The target was an Rrf2 family transcriptional regulator from Cytophagales.

Target sequence: MISKTCGYAIRAIVLLNEHPGEKLGVVQIAEQLGIPQHFLSKVLKDLAKHQLISSVKGPHGGYFSNQTTPNASLIDIIHVIDGLGVLNKCFLGKDRCSQTNPCPLHNEFEKSRQYLFEVFRNRTISQLNLSDAHNLI

Starting nanobody, numbered sequentially along the chain: EVQLVESGGGLVQPGGSLTLSCAASGFTFRSHFMAWYRQAPGKKRELVAGIANDGDVLGMDSVKGRFTISRDNAKNSVYLQMNSLRAEDTAVYYCAAWPLMRAGNERYWGQGTLVTVSS

Here is the predicted structure of the unmutated complex.
């Protein structure tokens, strides 16, 4: 469904939201989360580009939460990292339910997909902690 | 005051095409997710397609390959191109909007435009 990279993004933004006013570099975030640094560089840049977090350059720079961060939804992060098309995939994990030739269970999966979209739209970053974000992905 | 005004509905034969339009006002259009929903008689309102401010789309497979959502951020408008229409597409079509980057249950609705597909 959502990617491993999106899971890392959710964990990173939740970490930053738990440390308001702190600027963290990529190395610090990777060490605290126990995830590979090379995944985080692009993730953090994408999150900052879309203003889900902020960044500042320089020797005292880093990534940090902003006024948008606590109120952002999980769907906002999925949109930035994976794109919304990830929510259109067949729940059976196979391309045989392709978007051009839907299977007989299509209507049932469509309802579940609409429900899942509403769930992700309504859950804020501030409603999560690192334990929740780790277990979610 | 937020307004979403749908247009372009009407009577069309099976296999025909229609373009629905929704003109938005009263909010910053670029900061909102836009969507089309439909409601057939006796059924629940369902999402047909949605589009983020950058043009990324969430489409429903039941209309896939036949319906295309698009938006024009300069005109504060969202569109639904409907091709190869079938009787089952008969419904009231609603424009909807909600803020990006803010979770919540609030959703703005238009008044709807009726699409009837009949011989």
């Amino acid at each position: 469904m959502i990617s491993k990279t999106c899971g890392y993004a959710i964990r990173a933004i939740v970490l930053l939201n738990e440390h308001p006013g702190e600027k963290l570099g990529v190395v610090q975030i990777a060490e605290q989360l126990g995830i590979p640094q090379h995944f985080l560089s692009k993730v953090l840049k994408d999150l900052a580009k879309h203003q889900l977090i902020s960044s500042v350059k320089g020797p005292h720079g880093g990534y940090f939460s902003n006024q948008t961060t606590p109120n952002a939804s999980l769907i906002d992060i999925i949109h930035v990292i994976d794109g919304l098309g990830v929510l259109n995939k067949c729940f059976l994990g196979k391309d045989r339910c392709s978007q051009t030739n839907p299977c007989p269970l299509h209507n049932e999966f469509e309802k579940s997909r609409q429900y899942l979209f509403e769930v992700f739209r309504n859950r804020t970053i501030s409603q999560l902690n690192l334990s929740d974000a780790h277990n979610l992905i | 005051e937020v307004q979403l005004v749908e247009s372009g509905g009407g009577l069309v034969q099976p296999g025909g095409s229609l373009t629905l339009s929704c003109a938005a006002s009263g909010f910053t259009f670029r900061s909102h997710f836009m969507a089309w929903y439909r409601q057939a008689p006796g059924k629940k309102r369902e999402l047909v397609a949605g589009i983020a401010n950058d043009g990324d789309v969430l489409g429903m497979d039941s209309v896939k390959g036949r319906f295309t959502i698009s938006r024009d951020n300069a005109k504060n408008s969202v569109y639904l191109q409907m091709n190869s229409l079938r009787a089952e597409d008969t419904a009231v079509y609603y424009c909807a909007a909600w803020p990006l980057m803010r979770a919540g249950n609030e959703r703005y609705w238009g008044q709807g435009t009726l699409v009837t597909v009949s011989s």

All structures and changes in binding below were predicted by computation, and none was measured.

The first mutant carried A103S in CDR3, and its predicted effect on binding was positive. Serine kept alanine's backbone hydrogen bond with target N71 but gave up the packing on target S73, N122 and T124, while binder R107 settled against target R121. These contacts did not clearly explain the gain. The mutant became the current lead.

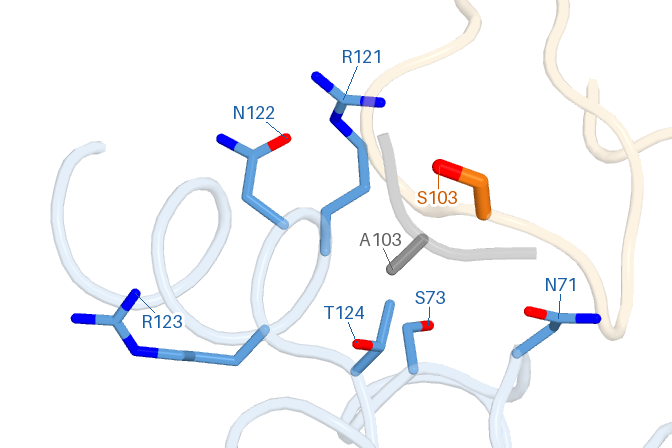
A103S, with the old side chain gray, the new one orange, and target N71, S73 and R121 to T124 blue. Here and below, any dashes link polar atoms that lie close in one sampled model; the text counts only contacts that most of the models share.

Relative to the current lead, R107T in CDR3 strengthened the modelled association. Arginine had formed a salt bridge with target E118, but also lay against the positively charged target R121. Threonine hydrogen-bonded to R121 instead, as did binder Y37. Relief of charge repulsion probably outweighed the lost salt bridge, and the edit was kept.

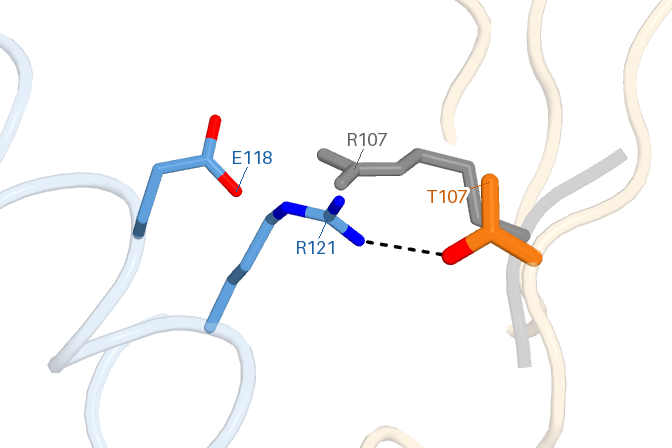
R107T beside target E118 and R121.

For W98Q in CDR3, the predicted binding outlook was strongly negative. Tryptophan had rested on target F117 and R121, and with glutamine the nanobody could not be placed reliably on the target. A smaller, polar side chain was presumably a poor substitute for the broad ring. The edit was dropped.

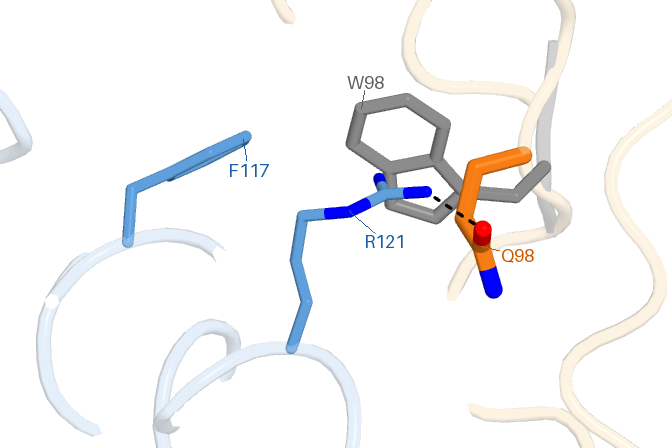
W98Q with target F117 and R121.

The expected effect of D56F, in CDR2, on affinity was severely detrimental. Aspartate had packed against target H79 and L84 and hydrogen-bonded to the L84 backbone. Phenylalanine could not make that side-chain bond and may have been too bulky, though the modelled complex was too uncertain to confirm either cause. Aspartate stayed.

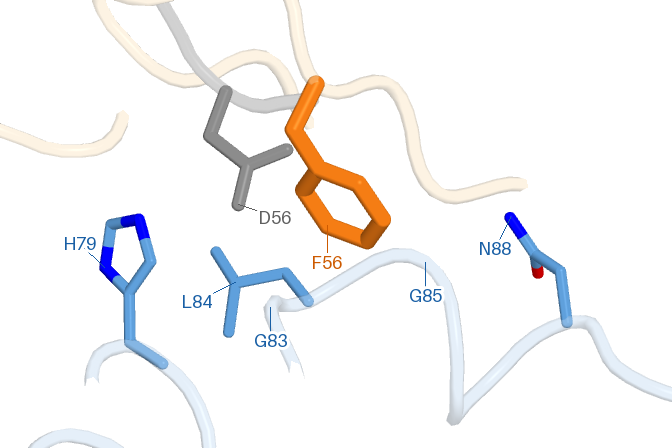
D56F near target H79, G83, L84, G85 and N88.

F33L+N53D, in CDR1 and CDR2 respectively, had a negative effect on predicted binding. Phenylalanine had lain against target L84 and F117, whereas leucine only grazed L84. Binder position 53 hardly reached target H79 with either side chain. Some contacts formed with target G83, L84 and N88, but binder W98 left target F117 and binder S103 lost its bond to target N71. Reduced aromatic packing was a plausible cause, although the added charge could also have mattered. Neither edit was kept.

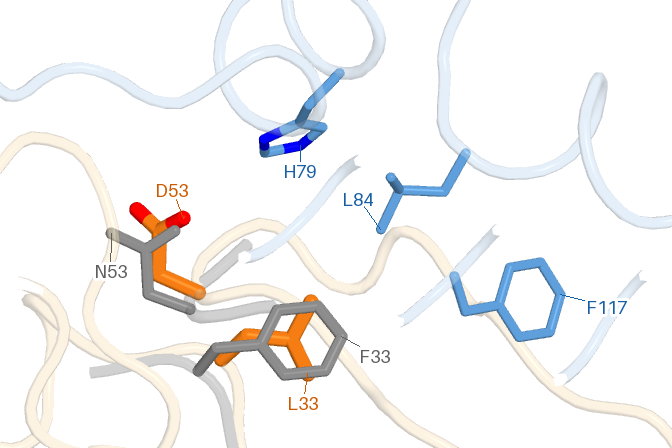
F33L+N53D with target H79, L84 and F117.

Compared with the current lead, G104S in CDR3 left the computed association about the same. Glycine had only brushed target R121, N122 and T124, and serine found no consistent partner. The backbone bond between binder S103 and target N71 disappeared, apparently at little cost. Glycine was retained.

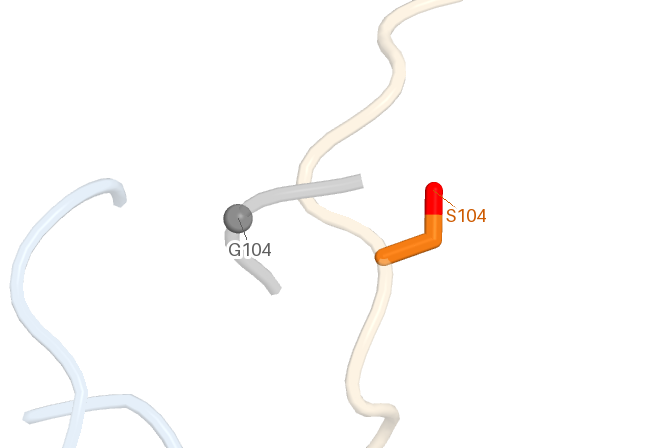
G104S, with the old binder overlaid on the new pose and no target residue near enough to draw.

The binding outlook for W98L in CDR3 was predicted to be negative. Leucine still lay against target R121 but lost tryptophan's contact with target F117. The hydrogen bonds from binder Y37 to target R121 and binder S103 to target N71 also went. The setback was smaller than with glutamine, suggesting that a hydrophobic side chain could do part of the ring's job. Tryptophan stayed.

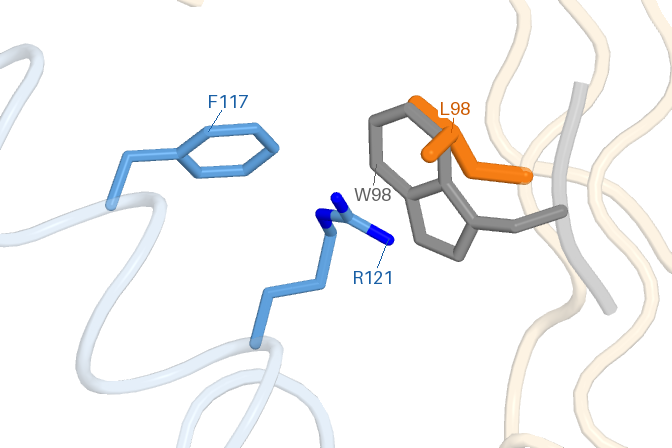
W98L beside target F117 and R121.

For computed affinity, F33W+L58V, in CDR1 and CDR2, was beneficial. Where phenylalanine had met target L84 and F117, tryptophan covered target I75, H79 and L84 and hydrogen-bonded to target D76. Valine kept leucine's contact with target F117 but not with L87. New hydrogen bonds also joined binder G59, S103 and G104 to target N88, N122 and R121, respectively. The indole, a large ring with an NH donor, seemed well suited to a hydrophobic patch edged by an aspartate, but neither edit was tested alone. Both were carried into the current lead.

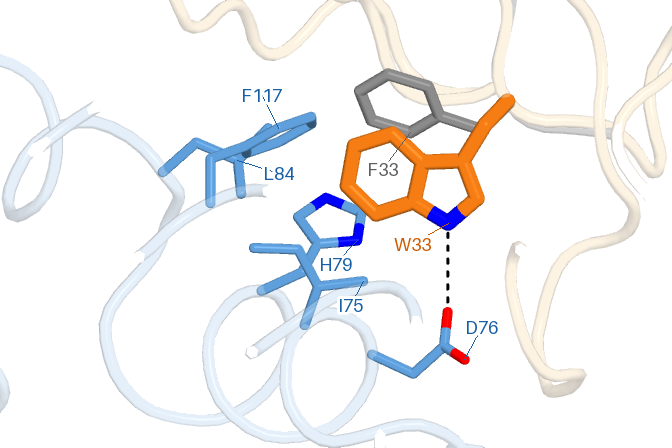
F33W among target I75, D76, H79, L84 and F117.

The modelled effect of L100I+G104Q, both in CDR3, on binding was negative. Position 100 remained at the fringe of target D76. Glycine's backbone had hydrogen-bonded to target R121, whereas glutamine merely skimmed target N122 and Q127. Binder S103 and N105 also lost their bonds to N122. The longer side chain may have displaced the loop, although a contribution from isoleucine could not be excluded. The pair was discarded.

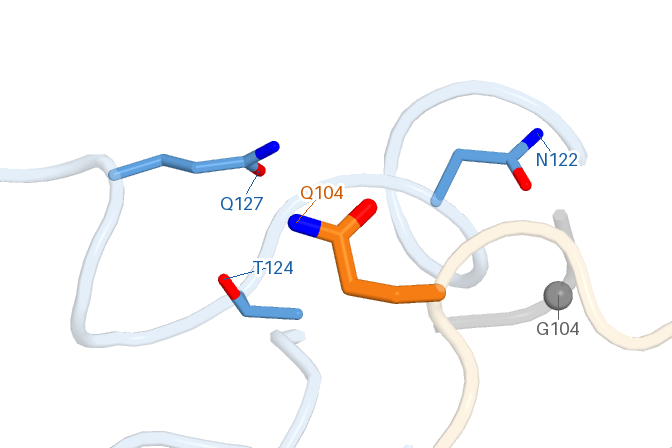
G104Q near target N122, T124 and Q127, with the old binder overlaid on the new pose.

Against the current lead, S103I in CDR3 weakened the predicted association. Serine had hydrogen-bonded to the backbone of target N122, while isoleucine made no lasting contact. Binder G104 lost its backbone pairing with target R121, and binder W33 and M60 each lost some packing. A branched, nonpolar residue probably fitted this part of the loop poorly, and serine stayed.

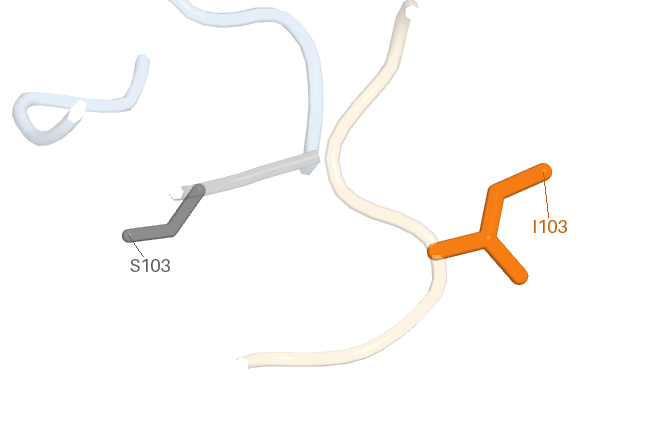
S103I, with the old binder superimposed on the new pose and no target residue close enough to show.

W33L+V57A, in CDR1 and CDR2, had a negative computed binding outlook. Leucine gave up tryptophan's packing and its bond to target D76, leaving a faint contact with target L84. Alanine lacked the backbone bond that valine had made to target N88, and binder V58 came off target F117. Both mutants with leucine at 33 had thus fared worse, consistent with a need for an aromatic ring, though each carried a second edit. The current lead was unchanged.

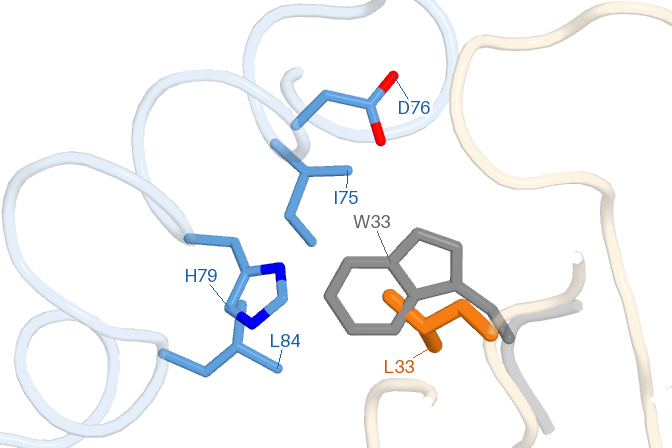
W33L with target I75, D76, H79 and L84.

S103T in CDR3 was expected to be detrimental to affinity. Despite keeping a hydroxyl, threonine did not reproduce serine's bond to the target N122 backbone and only grazed target N71. Binder G104 lost its bonds to target R121 as well. Together with isoleucine, this suggested that branching next to the backbone disturbed the loop. The edit was not kept.

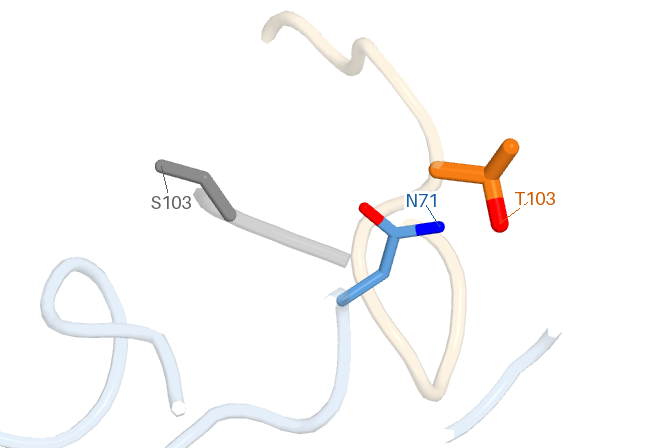
S103T near target N71, with the old binder overlaid on the new pose.

The predicted effect of R102T, in CDR3, on binding was neutral. Arginine had made only glancing contacts with target N71, A72, S73, D76 and R121, and threonine still brushed N71 and D76. Three neighboring binder residues each lost a hydrogen bond to target R121 or N122, so those bonds alone seemed an incomplete explanation of earlier setbacks in this loop. Arginine was retained.

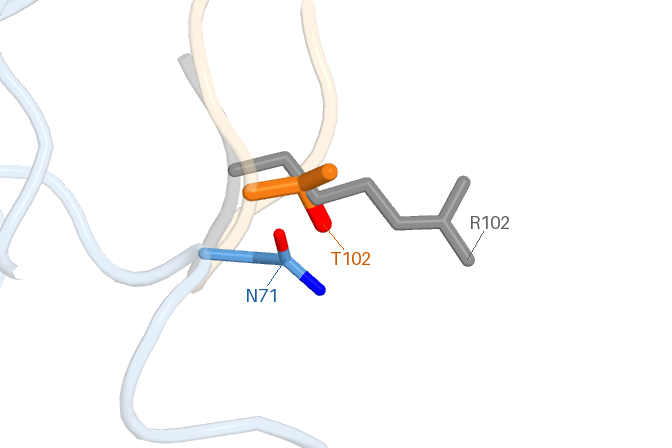
R102T beside target N71.

Relative to the current lead, D56V in CDR2 greatly weakened the modelled association. Valine still touched target L84 but lost aspartate's bond to its backbone and the packing on target H79. Binder W33 and A52 also parted from H79, and W33 lost its bond to target D76. Two hydrophobic replacements of different sizes had now done badly, pointing to aspartate's polar bond more than to size alone. The edit was dropped.

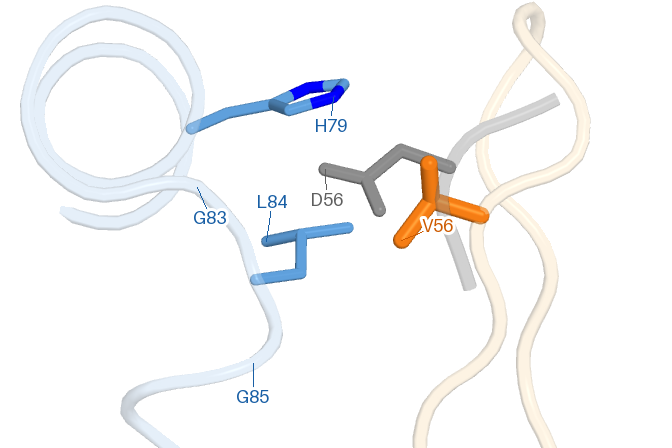
D56V with target H79, G83, L84 and G85.

For L100S in CDR3, the computed binding outlook was neutral. Leucine and serine both scarcely reached target D76. Binder S103 gained hydrogen bonds to D76 as binder W33 lost its own. W33 also shifted from target H79 to F117, and binder A52 left H79. The gains and losses may have cancelled, and the edit was not adopted.

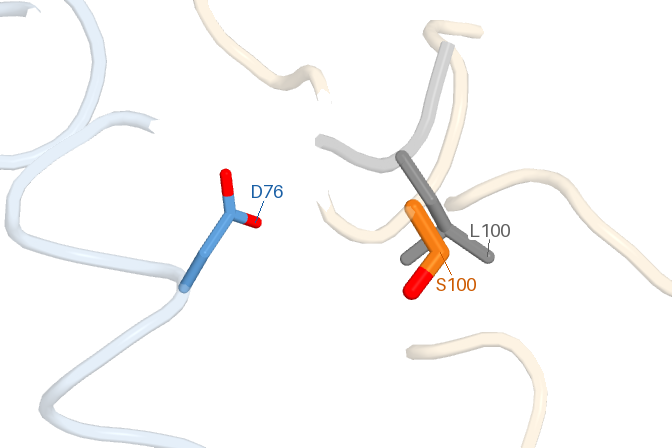
L100S beside target D76.

The best design overall carried F33W+L58V+A103S+R107T. It was predicted to bind far better than the starting nanobody, with moderate confidence in the modelled interface.

Final sequence: EVQLVESGGGLVQPGGSLTLSCAASGFTFRSHWMAWYRQAPGKKRELVAGIANDGDVVGMDSVKGRFTISRDNAKNSVYLQMNSLRAEDTAVYYCAAWPLMRSGNETYWGQGTLVTVSS

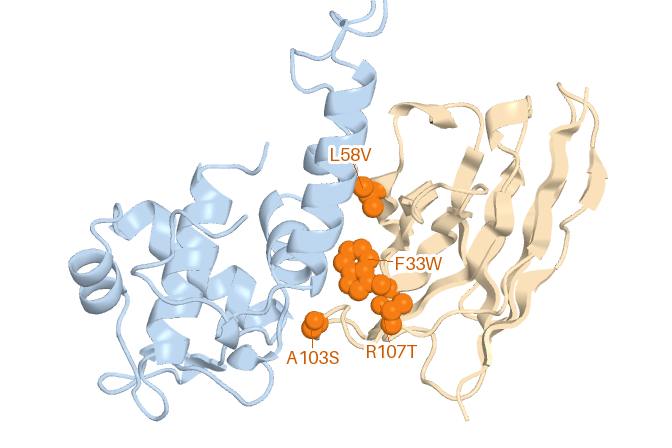
The final complex, with the target pale blue, the binder pale orange and the side chains that differ from the start as orange spheres.

The predictions favored large aromatic side chains at two binder positions: W98 against target F117 and R121, and W33, introduced together with V58, against target I75, D76, H79 and L84. They strongly favored aspartate at binder 56, bonded to the target L84 backbone. In CDR3 they preferred a small, unbranched serine at 103 near target N122, and an uncharged threonine at 107 beside target R121. Binder positions 100, 102 and 104 each tolerated a small polar replacement without gain. The choices to avoid were hydrophobic residues at 56, loss of the ring at 98 and probably at 33, branched side chains at 103, and a positive charge at 107 facing target R121.